Target, a DUF2533 domain-containing protein from Paenibacillus (possibly a single domain of it): MSVHEAITKHTRKQNAHLERFLKLEERREQAIDEAVRLCAEGRPFSVETINAITGEINAHATQGISPTRVYVTPAMIEDFVRRSK

Starting design, a 94-residue minibinder: SSLFSEKEVLELLEKKSIASVAKIIAEKAEKKKGIKFDLDELLLLTAFLFLFKKIGSYEEALKEFKEWFKKKYTGPKAEKTLKNIVKKIKEVFQ

Predicted complex (target, then binder):
């Protein structure tokens, strides 16, 4: 395998790792949007789904180069809704 | 002064993944010299470290890295990106 074929294979593996992160991030953002919507409507909401995905993102980040995310508290959702009004 | 010798980095690369070594280098560069690697620069650093591990020589790996980058990316934005990452790599080893 040539040096160029070898580095191309390396960069392809990095891209696949980032694509996995992007899918997790999309799921996390959807979960955040749902919690924000419920909070803004004055309805009960949970951060459990958000933080399950946050854990997956952070575990994924230990296996390569990809972003981490902070765990979300109910107060963070409430603060975001308050600031958006 | 350099943050790592060639020998130190090659020893790390024998024991740890390339991603882990890149994170170790980036952390020390930030703490000791205030040099920050964004996500794209970390990925480029791993490409350099991959070549460095394979070749075993800093000067030859840097040469091959520049040649690979220039074949893959063109234009003034790419030229600036290459200048910036090469400067940061040199701060680590020189």
């Amino acid at each position: 395998m040539s040096v160029h074929e070898a580095i191309t294979k390396h960069t392809r593996k990095q891209n696949a790792h980032l694509e996995r992160f992007l899918k997790l991030e999309e799921r996390r953002e959807q979960a955040i949007d749902e919690a924000v919507r419920l909070c803004a409507e004055g309805r009960p909401f949970s951060v459990e789904t958000i933080n399950a995905i946050t854990g997956e993102i952070n575990a994924h980040a230990t296996q390569g180069i990809s972003p981490t995310r902070v765990y979300v508290t109910p107060a963070m959702i409430e603060d975001f809704v308050r600031r958006s009004k | 002064s350099s943050l790592f010798s060639e020998k130190e980095v090659l020893e790390l690369l024998e024991k740890k993944s390339i991603a882990s070594v890149a994170k170790i280098i980036a952390e020390k560069a930030e703490k000791k010299k205030g040099i920050k690697f964004d996500l794209d620069e970390l990925l480029l650093l791993t490409a350099f470290l991959f070549l460095f591990k394979k070749i075993g020589s800093y000067e030859e790996a840097l040469k091959e890295f520049k040649e690979w980058f220039k074949k893959k990316y063109t234009g003034p934005k790419a030229e600036k990106t290459l200048k910036n990452i090469v400067k940061k790599i040199k701060e680590v080893f020189q």

The site combines a helical face of the target, including His4, Ile7, His10 and Gln14, with a loop around Gly64 and Ile65. Binder helix 2 meets mainly the loop, helix 4 meets the helical face, and helix 3 spans both. All structures here are modelled, and all effects on binding are computed from them rather than measured. Every mutation is in the binder.

## Trial 1

With phenylalanine in place of Leu42, methionine in place of Trp68 and glutamate in place of Lys71, predicted binding is much weaker than for the start. Leu42 originally touches target Ile65, Trp68 covers Ile7 and Thr11, and Lys71 meets His4. The variant cannot be placed reliably, and no single mutation can be blamed.

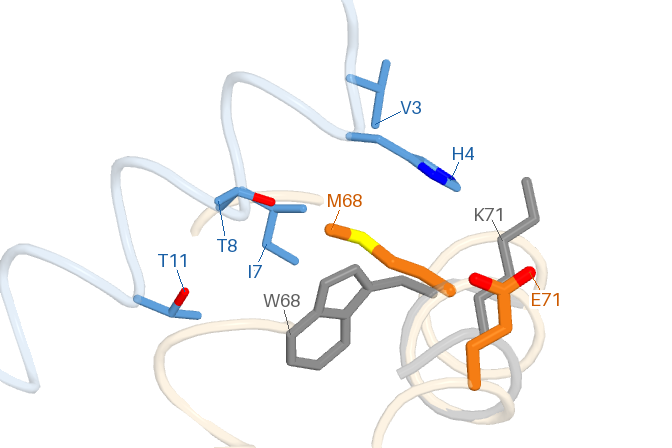
Methionine and glutamate in place of Trp68 and Lys71, overlaid on the earlier pose near target His4, Ile7 and Thr11 (old side chains gray, new orange, target blue). Each close-up shows one of several predicted models, with close polar atoms joined by dashes; some don't hold up in repeat predictions, and the text doesn't count them.

## Trial 2

Methionine in place of Phe50 reduces predicted binding. The helix 3 phenylalanine lies against target Ala6, Ile7 and His10. Methionine's contacts are uncertain, but a flexible chain probably covers this patch less well than a broad, rigid ring.

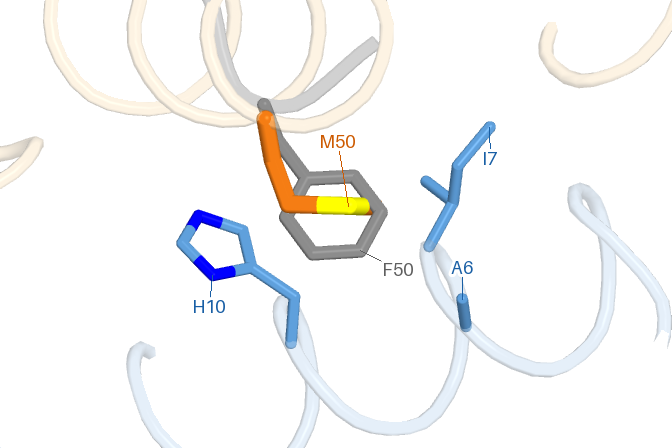
Methionine in place of Phe50, beside target Ala6, Ile7 and His10.

## Trial 3

A variant with tyrosine in place of Leu43, asparagine in place of Phe50 and isoleucine in place of Trp68 scores far below the start. It removes both aromatic rings around target Ile7 and enlarges the residue facing Gln14 and Ile65. Any of these could hurt, and no dependable binding geometry emerges.

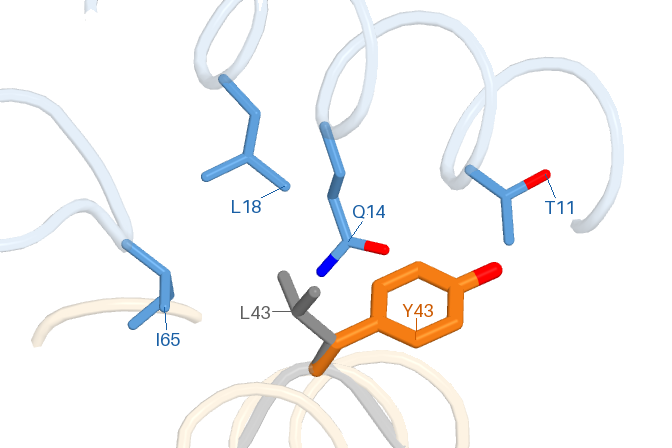
Tyrosine in place of Leu43, overlaid on the earlier pose near target Gln14, Leu18 and Ile65.

## Trial 4

Tyrosine in place of Leu43, with leucine in place of Trp68, greatly underperforms the start in silico. The new contacts are unresolved. Keeping Phe50 is evidently insufficient when the binder's packing against target Gln14, Ile65, Ile7 and Thr11 is altered.

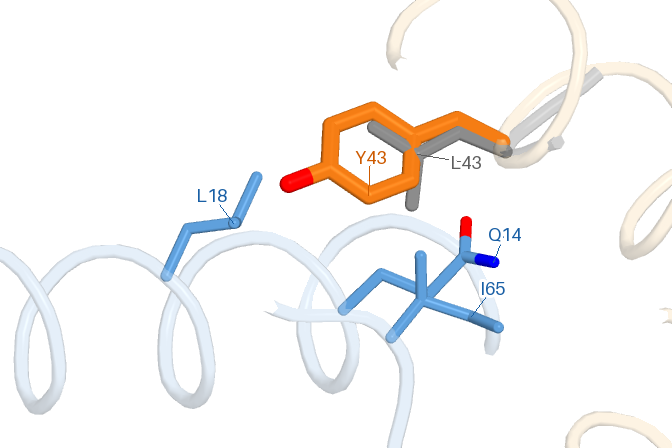
Tyrosine in place of Leu43, superimposed on the earlier pose beside target Gln14, Leu18 and Ile65.

## Trial 5

Phenylalanine in place of Lys23, lysine in place of Ala47 and serine in place of Phe50 give much lower predicted affinity. No trustworthy pose results. Phenylalanine cannot reproduce lysine's hydrogen bonds to the target backbone at Ala61 and Gly64, and the other mutations put polar groups where nonpolar ones met target Ile7.

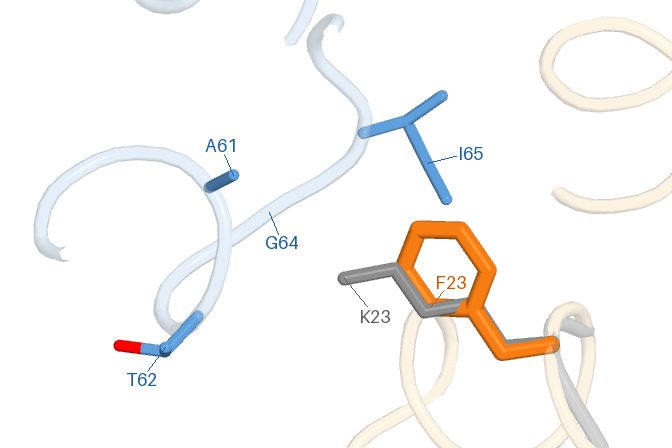
Phenylalanine in place of Lys23, overlaid on the earlier pose near target Ala61, Gly64 and Ile65.

## Trial 6

With asparagine in place of Leu43, tryptophan in place of Ala47 and lysine in place of Glu64, predicted binding is sharply reduced. The binder's placement is uncertain. Tryptophan may crowd target Ile7, and asparagine may forfeit leucine's packing against Gln14 and Ile65. The original Glu64 only grazes target Val3.

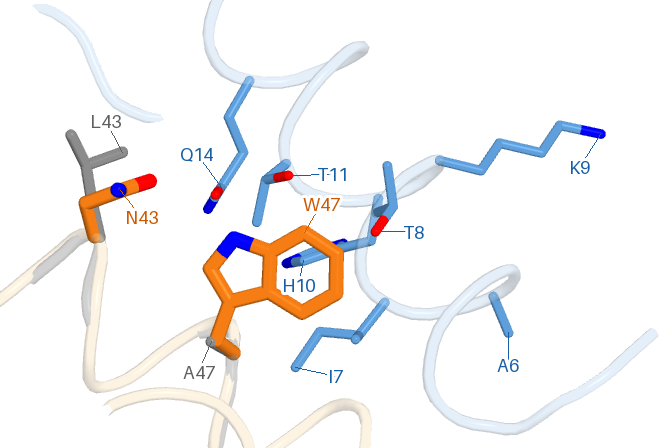
Tryptophan and asparagine in place of Ala47 and Leu43, overlaid on the earlier pose near target Ile7, His10, Thr11 and Gln14.

## Trial 7

Serine in place of Ala19, aspartate in place of Glu41 and serine in place of Thr81 together score below the start. Of the original residues, only Ala19 consistently touches the target, at Gly64 and Ile65. A hydroxyl may suit that spot poorly, but the combined mutations and an unreliable pose leave the cause open.

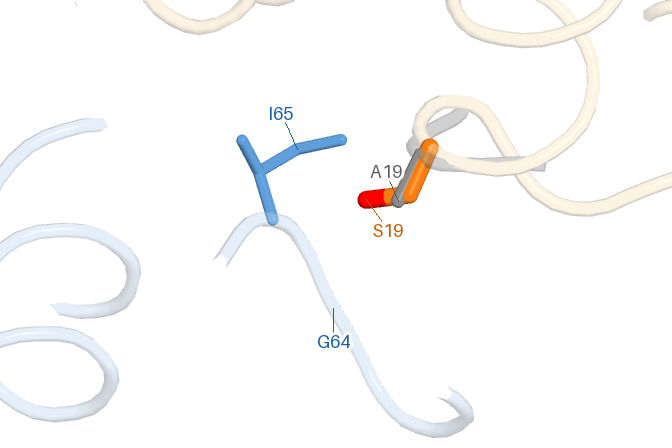
Serine in place of Ala19, beside target Gly64 and Ile65.

## Trial 8

With serine in place of Thr46 and phenylalanine in place of Trp68, predicted binding is stronger, and this becomes the running best. Serine keeps the hydrogen bonds to target His10 and Gln14 but loses contact with Ile65. The smaller ring meets target His4 and Ile7 instead of Ile7 and Thr11. Binder Leu39 gains target Pro67, while Ala47 loses Ile7. These exchanges do not clearly explain the gain.

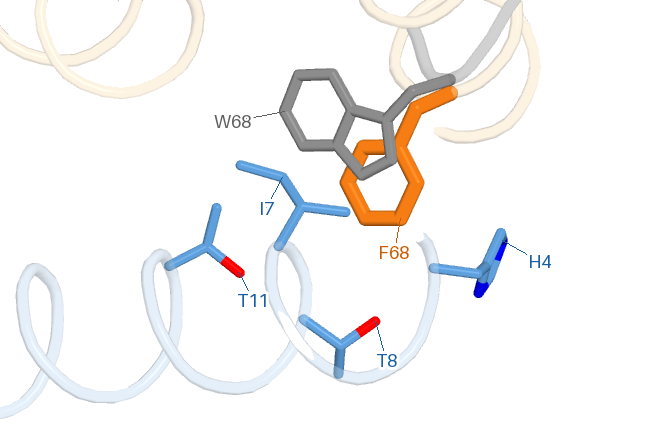
Phenylalanine in place of Trp68, beside target His4, Ile7, Thr8 and Thr11.

## Trial 9

Tryptophan in place of Phe68 improves predicted binding and is carried forward. The restored indole keeps target His4 and Ile7, reaches Thr11 and hydrogen-bonds to Thr8, suggesting that its size and ring NH both help. Binder Glu64 also gains a hydrogen bond to target His4. The running best now differs from the start only by Ser46, so serine appears to account for the previous gain.

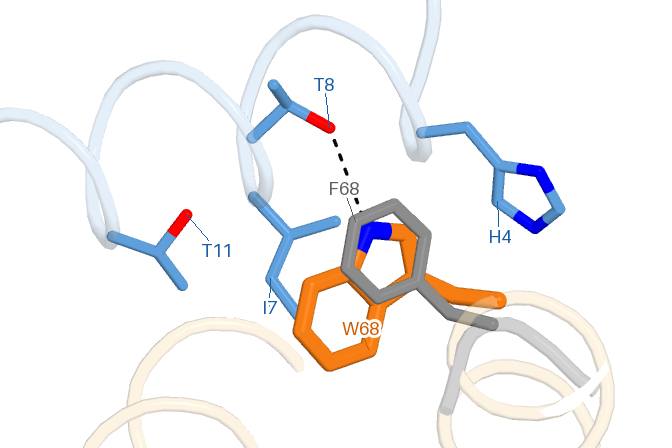
Tryptophan in place of Phe68, beside target His4, Ile7, Thr8 and Thr11.

## Trial 10

Arginine in place of Lys23 underperforms the running best in silico. Both side chains bond to the target backbone at Ala61 and Gly64 and touch Ile65. However, binder Leu42 and Leu43 lose target Ile65, and Leu43 loses its backbone hydrogen bond to Gln14. The bulkier arginine may shift helix 3, whose new contacts with target Thr11, Phe21 and Leu22 apparently do not compensate.

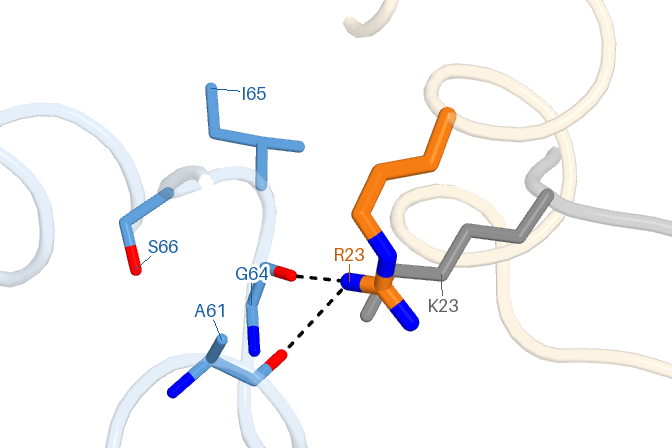
Arginine in place of Lys23, beside target Ala61, Gly64 and Ile65.

## Trial 11

Aspartate in place of Ser46, lysine in place of Glu67 and glutamine in place of Lys72 give higher predicted affinity, and all three join the running best. Aspartate retains the hydrogen bonds to target His10 and Gln14 and adds packing against Ile65, although binder Ile18, Ala47 and Glu64 lose contacts. Positions 67 and 72 have at most marginal target contact before or after. The carboxylate, a good hydrogen-bond acceptor, may contribute, but its effect is not isolated.

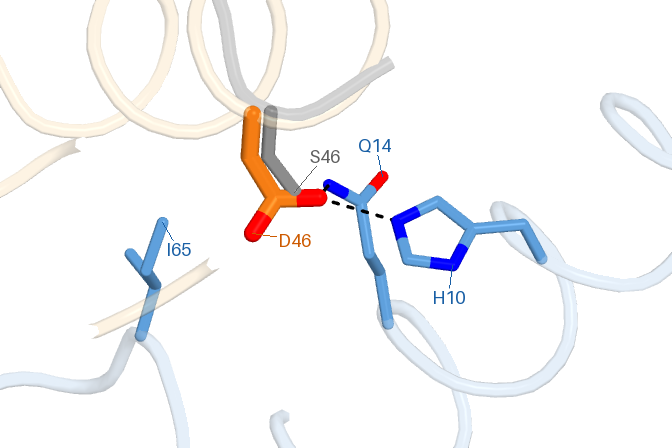
Aspartate in place of Ser46, beside target His10, Gln14 and Ile65.

## Trial 12

With valine in place of Leu39, isoleucine in place of Leu42 and threonine in place of Phe50, the design scores far below the running best. Positions 39 and 42 still touch target Pro67 and Ile65, respectively. Threonine keeps target Ile7 and His10 but loses Ala6. Reduced coverage may matter, as may putting three β-branched residues, which favor helices less, into helix 3.

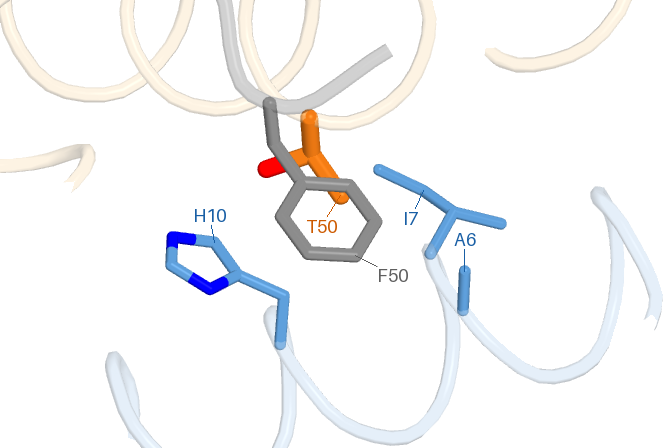
Threonine in place of Phe50, beside target Ala6, Ile7 and His10.

## Trial 13

Glycine in place of Leu39, isoleucine in place of Phe50 and asparagine in place of Trp68 make predicted binding much weaker. The complex is too uncertain for contacts to be assigned. Removing the side chain that meets target Pro67 and both rings around Ile7 probably strips away too much nonpolar surface.

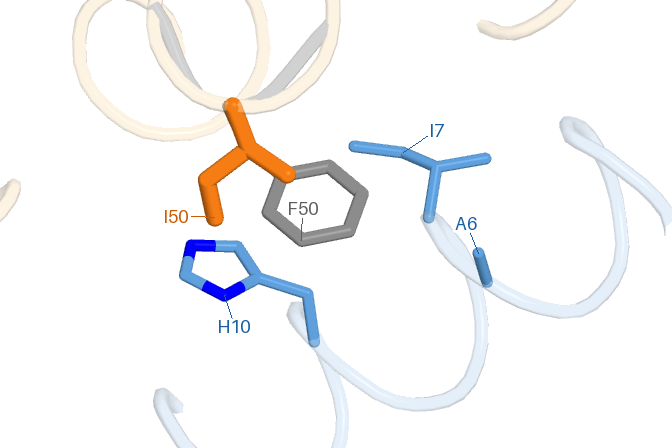
Isoleucine in place of Phe50, overlaid on the earlier pose near target Ala6, Ile7 and His10.

## Trial 14

Tyrosine in place of Ala47 lowers predicted affinity greatly. Alanine lightly brushes target Ile7, His10, Thr11 and Gln14. Tyrosine rests against Ile7, but binder Trp68 loses target Ile7 and Thr11, and Lys71 loses His4. The added ring seems to wedge helix 4 away from the target.

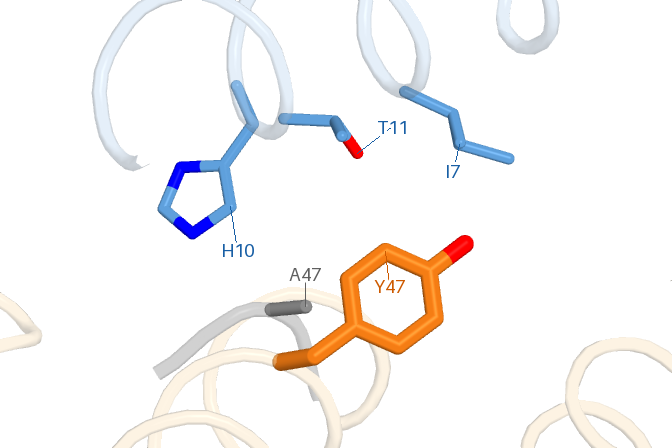
Tyrosine in place of Ala47, beside target Ile7, His10 and Thr11.

## Trial 15

With serine in place of Asp46 and glutamate in place of Lys54, predicted binding is reduced. Serine preserves the hydrogen bonds to target His10 and Gln14 but gives up Ile65, while glutamate loses lysine's contact with target Ala6. Either loss could contribute.

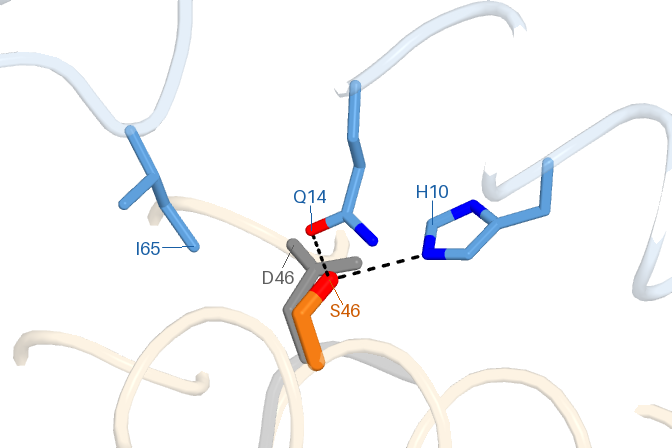
Serine in place of Asp46, beside target His10, Gln14 and Ile65.

## Trial 16

Tyrosine in place of Leu43, with glutamine in place of Lys71, scores below the running best. Position 43 still touches target Gln14 but loses its backbone hydrogen bond there and its packing against Leu18 and Ile65. Position 71 trades packing for a hydrogen bond with target His4. Tyrosine may fit poorly, though it is never tested alone.

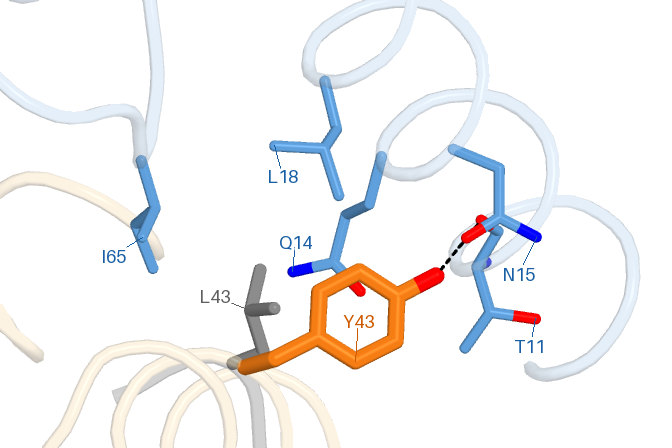
Tyrosine in place of Leu43, beside target Gln14, Leu18 and Ile65.

## Overall design and site preferences

The overall best comes from trial 11 and scores far above the start, with a confidently modelled interface. It carries aspartate in place of Thr46, lysine in place of Glu67 and glutamine in place of Lys72.

Final sequence: SSLFSEKEVLELLEKKSIASVAKIIAEKAEKKKGIKFDLDELLLLDAFLFLFKKIGSYEEALKEFKKWFKKQYTGPKAEKTLKNIVKKIKEVFQ

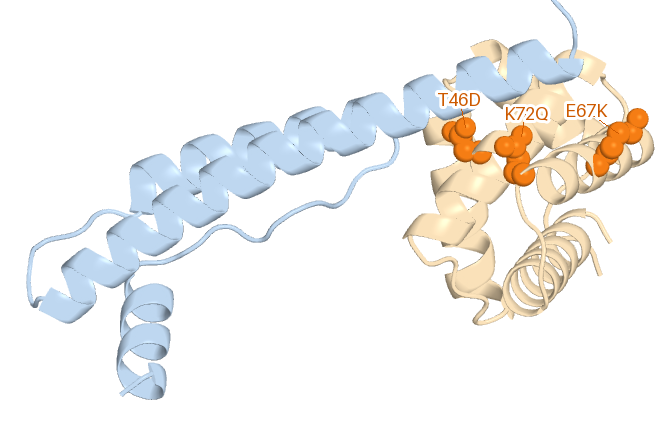
The final complex, with the target pale blue, the binder pale orange and side chains that differ from the start as orange spheres.

Along the target helix, the predictions favor two binder aromatics around Ile7: Phe50, which also covers Ala6 and His10, and Trp68, which reaches Thr11. Binder Leu51, Lys54 and Lys71 add packing nearby. Position 46 suits a short hydrogen-bonding partner for target His10 and Gln14, with serine preferred to threonine and aspartate present in the best combination.

Toward the target loop, the favored design keeps nonpolar Leu39 against Pro67, and Ala19, Leu42 and Leu43 against Ile65, while Lys23 bonds to the target backbone. The predictions disfavor replacing either aromatic, putting a bulky residue at binder position 47 or exchanging Lys23 for arginine. Those enlargements create new contacts, but apparently at the expense of more valuable ones.